# Mutating a nanobody against acyloxyacyl hydrolase

We began with a nanobody modelled against acyloxyacyl hydrolase from Alphaproteobacteria. Its three binding loops, the CDRs, gathered around a helical stretch of the target, with CDR2 also reaching the neighbouring loops.

The starting nanobody: QWQLVESGGGLVQAGGSLRLSCTASGFTISDYLMGWYRQTAGNEREWVAFISTAGRTKYADSVKGRFTISRDNAKNTVYLQMNSLKPEDTAVYYCAAFDLDRLKASWGQGTPVTVSS

The target: MSRTLLMALVCAATVGASAARAGEVFLGAYAHDVDDGISYGKFEDGAQIVGGVRTTALDELKFLGRPRVHLLAGVNTAGGTNYAAAGLAWRFNLSERVYVQPGIGLAIHDGRVNLPSPDAPGLTPEERLKRLRDFQTKLDLGSRVLFEPELSVGWKATRRLSVELSWIHLSHAKLAGDYNPGVGDVGVRLLYRYGLDR

Co-folded model of the target and the binder:
């Protein structure tokens, strides 16, 4: 069992065992490595299963706009990149049932970083061709630690349940070099709010 | 069998533009990563740009922002649009096709580009 899969299972298990604090748990399925306008997409196959937890809006962070803190993990169904992230999200209600929720965080992942350059000096022709093949077929995220911007739109189906359309993007924003393809995941998640009336 | 023919080279003043073309015969480029290299006298070939089958591009730092590689699979042709040319860009430019399953590269004969100051 990969470390990221174990982290996702631990994250899901701790929601049910949490103390009496109010919060949210979510689980979703995402199209993985899509062309979301800021990443190329289509290096990796499969779906991303994403689960996580989110606090209530934190009055202690009123100077930041009362964000919620989230933890999430994503697991790829076809053996691609898995990740875990932590960050802040801001929920803006558009109506009593609809909200928009931008967020930003930091992620770690088990994907590739620093694929060797196909144009390094001293390469044999065969070595260069192998590196070109890797460039064409493998996602290189460029850094083990990535920024995790996200955006979701939610619909409150009940007092405790929401359906969210979610976009998650991971990249290093060119801080680890000019090559920054990133990865974008777009999907739908179900969200359950707990601790409201207890 | 596999042939690549470059065209569009010539003499141009610094600051000018050229568009190189590379037309393939004997195979279809749609299945292959394509690239441009250049070579000055006394030096090894230098990578300039490549474009994957999916259209992903990558450029050498020395040409980034000035050169654009593109492909037209229907015409079996790869292009290199070279803008804001500098005398340092003077070289013979080579088109390459990469059969990455067989780890084999095919090269054109080259087209000379001279950028005068």
């Amino acid at each position: 069992m990969s470390r990221t899969l174990l982290m996702a299972l631990v994250c899901a298990a701790t929601v049910g065992a949490s103390a009496a604090r109010a919060g949210e748990v979510f689980l979703g399925a995402y199209a993985h490595d899509v062309d979301d306008g800021i990443s190329y997409g289509k290096f990796e196959d499969g779906a991303q299963i994403v689960g996580g937890v989110r606090t209530t809006a934190l009055d202690e962070l009123k100077f930041l706009g009362r964000p919620r803190v989230h933890l999430l993990a994503g697991v790829n169904t076809a053996g691609g990149t898995n990740y875990a992230a932590a960050g802040l999200a801001w929920r803006f209600n558009l109506s009593e049932r609809v909200y928009v929720q931008p967020g930003i965080g930091l992620a770690i992942h088990d994907g590739r970083v620093n694929l060797p350059s196909p144009d390094a000096p001293g390469l044999t022709p065969e070595e260069r061709l192998k590196r070109l093949r890797d460039f064409q077929t493998k996602l290189d995220l460029g850094s083990r630690v990535l920024f995790e911007p996200e955006l979701s739109v939610g619909w409150k189906a009940t007092r405790r349940l929401s359906v969210e359309l979610s976009w998650i993007h991971l990249s290093h924003a060119k801080l680890a070099g000019d090559y920054n393809p990133g990865v974008g995941d777009v999907g739908v998640r179900l969200l359950y709010r707990y601790g409201l009336d207890r | 069998q596999w042939q690549l023919v470059e065209s569009g080279g010539g003499l141009v003043q610094a600051g000018g533009s050229l568009r190189l073309s590379c037309t393939a015969s004997g195979f279809t480029i749609s299945d292959y990563l394509m690239g441009w290299y250049r070579q000055t006298a006394g030096n090894e070939r230098e990578w300039v740009a490549f474009i994957s089958t999916a259209g992903r591009t990558k450029y050498a730092d020395s040409v980034k922002g000035r050169f654009t590689i593109s492909r037209d699979n229907a015409k079996n042709t790869v292009y290199l649009q070279m803008n804001s040319l500098k005398p340092e860009d003077t070289a013979v430019y080579y088109c390459a096709a990469f059969d990455l399953d067989r780890l084999k590269a095919s090269w054109g004969q080259g087209t000379p580009v001279t950028v005068s100051s």

Residues were numbered sequentially along each chain, not by an antibody scheme. The nanobody's Leu33, Phe50, Phe98 and Leu100 surrounded Leu132 on the target helix. Its Trp47 and Phe50 met a target loop at Asp119 and Pro118, while its Arg56 reached the target's aromatic Tyr40, Phe43, Phe135 and Tyr179.

Each mutant was made from the best design so far, the parent sequence, and compared with it. Every structure and every effect on binding came from computation, not experiment.

## 1. L103Y

In terms of predicted binding, L103Y was a step backward from the parent sequence. Leu103, in CDR3, had rested against the target's Leu129 and Lys130. With tyrosine there, the nanobody could not be placed reliably, perhaps because the larger ring did not fit beside the helix.

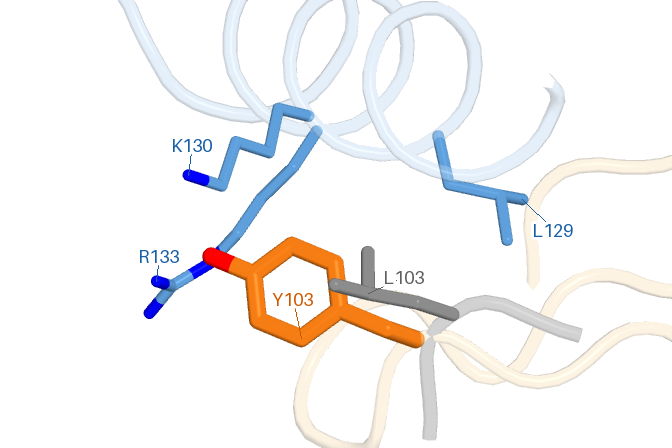
L103Y, with the old side chain in gray, the new one in orange, and target residues Leu129, Lys130 and Arg133 in blue. Each close-up shows one of several predicted models, with close polar atoms joined by dashes; a bond that most other predictions lack is treated as absent in the text.

## 2. D101E

Predicted binding with D101E held about level. Asp101 in CDR3 had only grazed the target's Arg133, and glutamate, carrying the same charge one carbon farther out, found no lasting partner. The parent sequence stayed as it was.

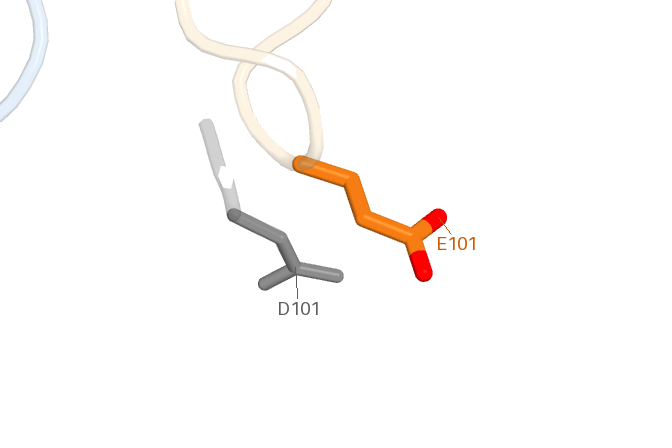
D101E, with no target residue near enough to be drawn.

## 3. F50W/L103A

The computed effect of F50W/L103A on binding, judged against the parent sequence, was an improvement. In CDR2, Trp50 kept phenylalanine's contacts with the target's Pro118 and Leu132 and added Asp119, while Ala103 in CDR3 withdrew to a light touch on target Leu129. Nearby, the nanobody's Ala54 took over from Arg56 against target Phe43.

The broader indole ring may have bridged helix and loop better, but neither mutation was tried alone, so the credit could not be divided. Both were carried forward.

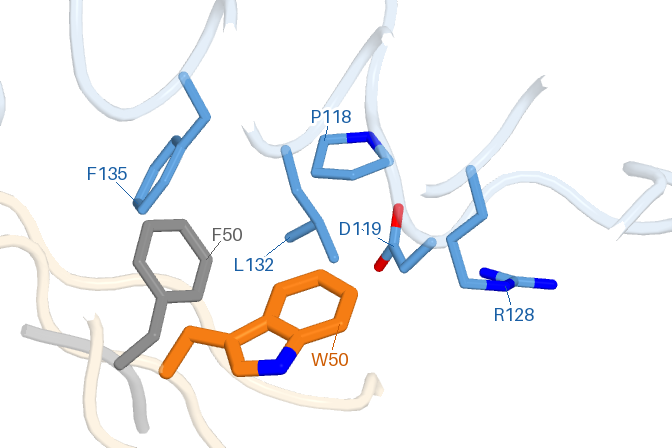
F50W among target residues Pro118, Asp119, Arg128, Leu132 and Phe135.

## 4. L100D

For modelled binding, L100D was a large step backward. Leu100 in CDR3 had nestled among the target's Leu129, Leu132, Arg133 and Gln136, with a backbone hydrogen bond to Arg133. The mutant had no dependable pose. Pressing a short, charged side chain against two leucines probably cost both hydration and hydrophobic packing.

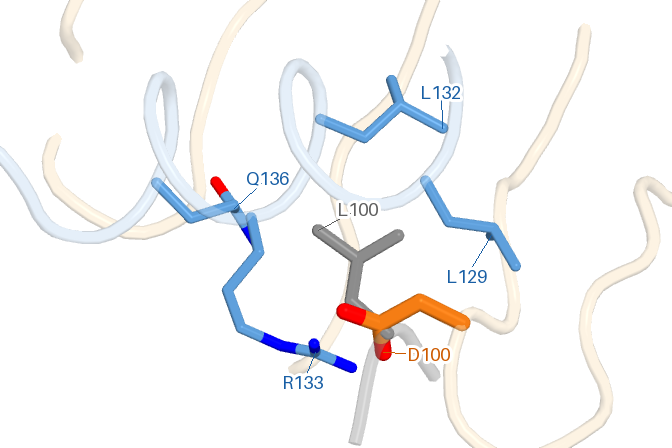
L100D beside target residues Leu129, Leu132, Arg133 and Gln136.

## 5. L100E

Predicted binding with L100E worsened sharply. Leucine's seat on the helix again gave way to an uncertain placement. Glutamate's extra reach did not rescue the acid, which suggested that this patch favoured a nonpolar partner despite the target's positive Arg133. Leu100 stayed.

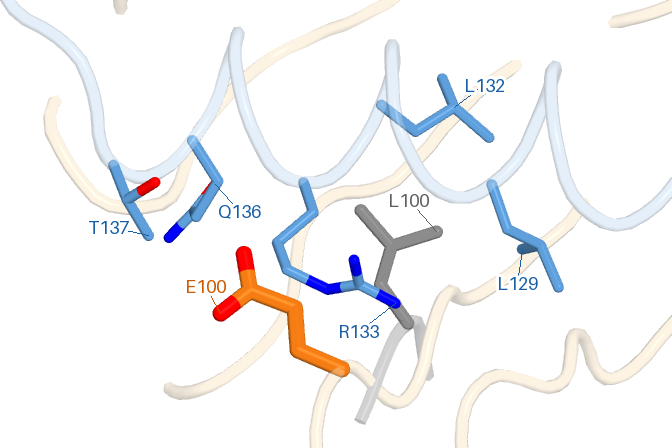
L100E beside target residues Leu129, Leu132, Arg133, Gln136 and Thr137.

## 6. S52G/R56L

The expected effect of S52G/R56L on binding was a large reduction. In the parent sequence's CDR2, Ser52 had touched the target's Phe135 and Gln136. Arg56 had lain against target Phe135 and Tyr179, hydrogen-bonding to that tyrosine and forming a salt bridge with Asp140.

No convincing arrangement emerged for the mutant. Glycine may have loosened the loop, and leucine could not supply arginine's polar bonds, so either or both could have been responsible.

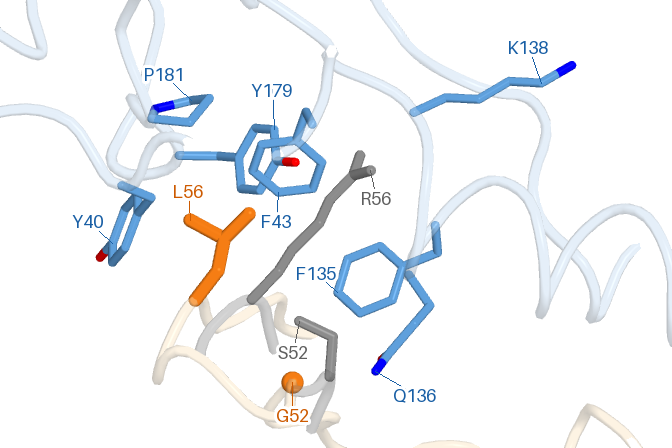
S52G/R56L with target residues including Tyr40, Phe43, Phe135, Gln136 and Tyr179.

## 7. K58W

In terms of predicted binding, K58W was a large improvement over the parent sequence. Lys58 in CDR2 had lain along the target's Ser117, Pro118 and Phe135. Tryptophan kept the latter two contacts, hydrogen-bonded to Ser117 and reached Asp119. The nanobody's Trp50 also gained target Arg128, although its Leu33 and Ser52 let go of Phe135.

Proline and phenylalanine both offer good surfaces for an aromatic ring, so a rigid indole plausibly filled this space better than a flexible lysine. Trp58 joined the parent sequence.

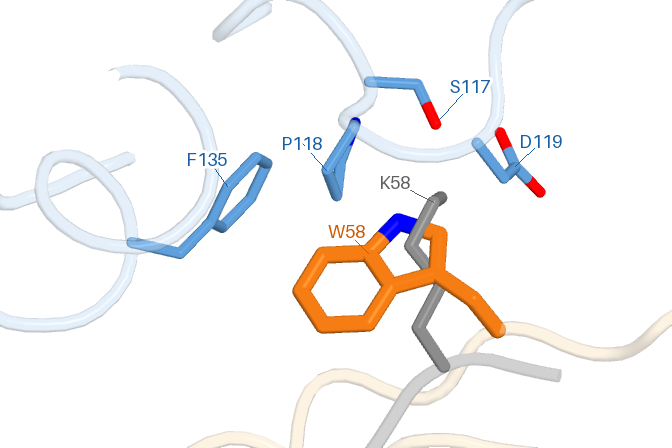
K58W with target residues Ser117, Pro118, Asp119 and Phe135.

## 8. L100I

Computed binding with L100I worsened. Isoleucine kept leucine's packing against the target's Leu129, Leu132 and Arg133, along with the backbone hydrogen bond, and the nanobody's Asp101 even gained a salt bridge to Arg133. The contacts therefore did not explain the loss. Branching closer to the backbone may have fitted less comfortably, and leucine was retained.

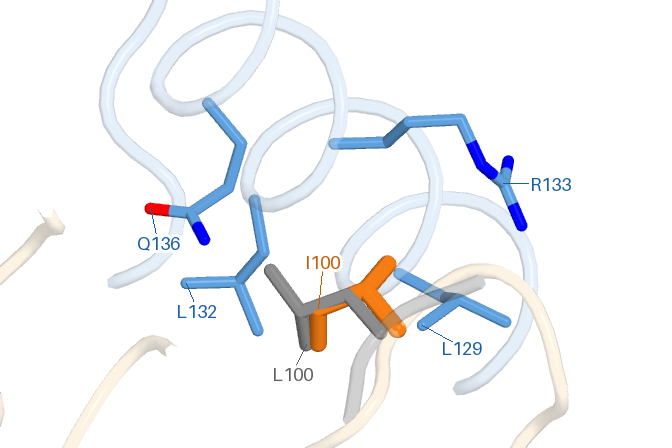
L100I against target residues Leu129, Leu132, Arg133 and Gln136.

## 9. W50V/L100Y

Judged against the parent sequence, the modelled effect of W50V/L100Y on binding was a steep reduction. Trp50 had spanned the target's Pro118, Asp119, Arg128 and Leu132, while Leu100 had gripped the helix. With both replaced, the pose became unreliable. Valine may have left a gap and tyrosine may have crowded the helix, but the pair could not tell us which mattered.

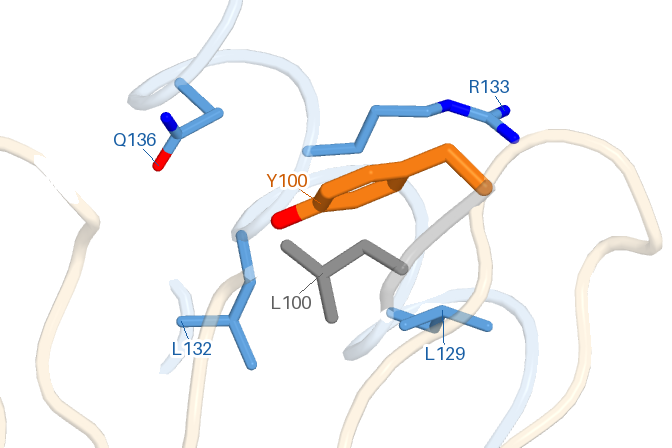
L100Y with target residues Leu129, Leu132, Arg133 and Gln136.

## 10. W58E

For predicted binding, W58E was a long step back from the parent sequence. Of tryptophan's partners on the target, glutamate kept only Phe135, losing Pro118, Asp119 and the hydrogen bond to Ser117. The nanobody's Leu33 and Ser52 returned to Phe135 without making up the difference. Losing the broad ring was the likely cause, possibly compounded by repulsion from Asp119.

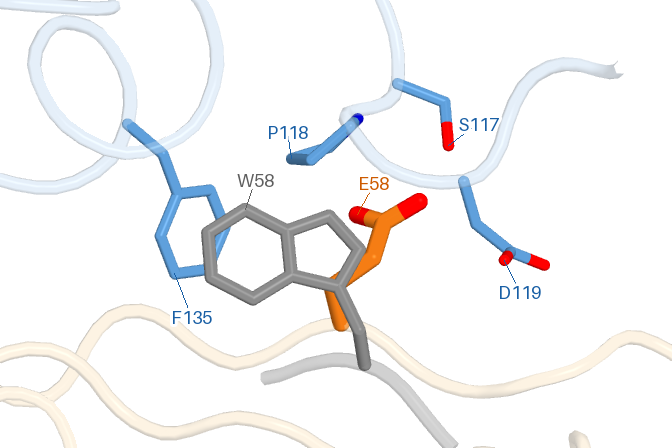
W58E near target residues Ser117, Pro118, Asp119 and Phe135.

## 11. D31Q

Binding with D31Q was predicted to worsen greatly. Asp31 in CDR1 had merely brushed the target's Gln136, and glutamine made no persistent contact. So small a change in contacts left the size of the loss unexplained. Asp31 stayed.

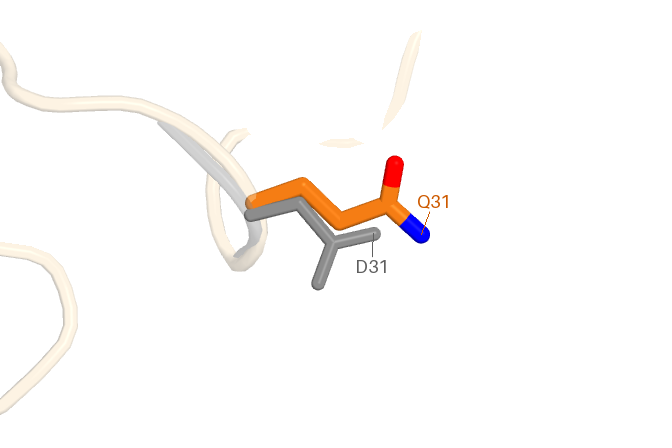
D31Q, with the old binder laid onto the new pose and no target residue close enough to be drawn.

## 12. W58K/A105E

The computed effect of W58K/A105E on binding was a large reduction. Lys58 still touched the target's Phe135 and found the backbone of Leu115, but gave up tryptophan's contacts with Ser117, Pro118 and Asp119. In CDR3, where Ala105 had lacked a regular partner, glutamate formed a salt bridge with target Arg128.

The whole nanobody shifted, and its Ala54 lost the target's Tyr40 and Tyr179. The earlier mutants at position 58 pointed to the missing tryptophan, though the contribution of A105E remained unknown.

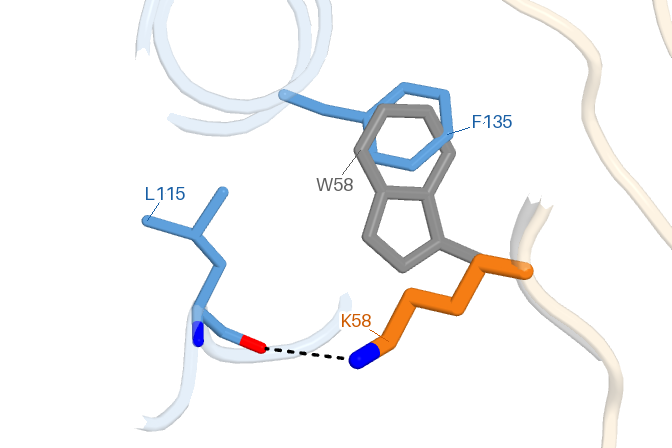
W58K near target residues Leu115 and Phe135, with the old binder laid onto the new pose.

## 13. L33Y

In terms of expected binding, L33Y was a step backward. Leu33 in CDR1 had leaned on the target's Leu132. Tyrosine kept that contact, hydrogen-bonded to the same residue's backbone and reached target Gln136, but the nanobody's Thr53 lost its own contact with Gln136. The larger ring may have gained its place at a neighbour's expense, and it was not kept.

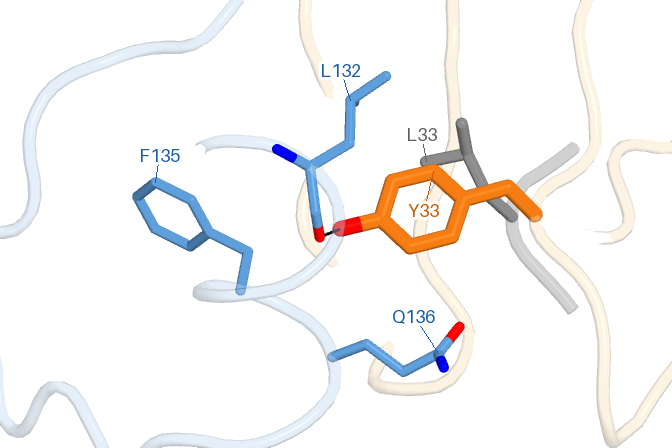
L33Y with target residues Leu132, Phe135 and Gln136.

## 14. T53N

Modelled binding with T53N improved. Thr53 in CDR2 had simply rested against the target's Tyr40 and Gln136. Asparagine preserved that packing and added hydrogen bonds to both, including one to the backbone of Gln136. The nanobody's Asp31 gained hydrogen bonds to the same pair. An amide, able to donate and accept, seemed well suited to this polar edge, and Asn53 was carried forward.

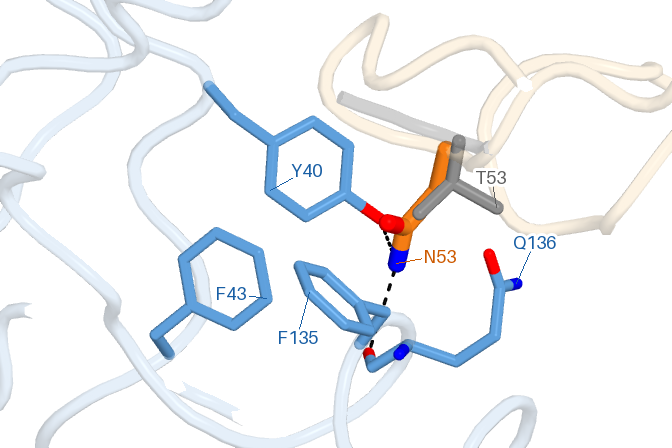
T53N among target residues Tyr40, Phe43, Phe135 and Gln136.

## 15. L33Y

Judged against the new parent sequence, which contained Asn53, the predicted effect of L33Y on binding was a large reduction. Leu33 already touched the target's Leu132 and Gln136, so tyrosine itself added only its hydrogen bond to the Leu132 backbone. Meanwhile, the nanobody's Asp31 and Asn53 lost their backbone hydrogen bonds to Gln136. In both backgrounds, then, tyrosine appeared to disturb its neighbours' hold on that glutamine.

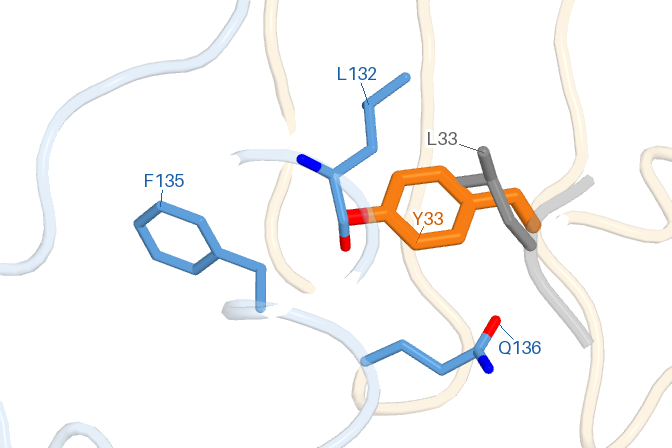
L33Y beside target residues Leu132, Phe135 and Gln136.

## What this target wanted from a binder

The best design carried F50W/T53N/K58W/L103A and was predicted to bind far better than the start, with a confidently modelled interface.

Its sequence: QWQLVESGGGLVQAGGSLRLSCTASGFTISDYLMGWYRQTAGNEREWVAWISNAGRTWYADSVKGRFTISRDNAKNTVYLQMNSLKPEDTAVYYCAAFDLDRAKASWGQGTPVTVSS

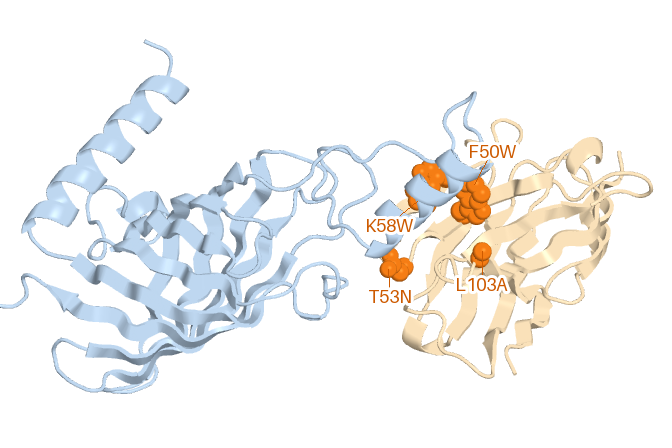
The whole final complex, with the target in pale blue, the nanobody in pale orange, and side chains that differ from the start as orange spheres.

The predictions favoured broad aromatic side chains between the target's helix and its Ser117 to Asp119 loop. The clearest case was the nanobody's Trp58, against target Pro118 and Phe135. Trp50 lay alongside, although its benefit was never separated from that of Ala103. On the helix itself, around target Leu129 and Leu132, they favoured leucine at nanobody positions 33 and 100.

Around the target's Tyr40 and Gln136, they favoured hydrogen-bonding partners: Asn53, and Asp31, which also ended in a salt bridge with target Lys42. The nanobody's small Ala54 and long Arg56 covered the adjoining aromatic patch, though neither was varied alone.

They disfavoured charged residues in place of Trp58, acids or even isoleucine at 100, tyrosine at 33 or 103, glutamine at 31, and the pairs S52G/R56L and W50V/L100Y. A new hydrogen bond or salt bridge was not enough by itself, since several mutants gained one and were still predicted to bind less well.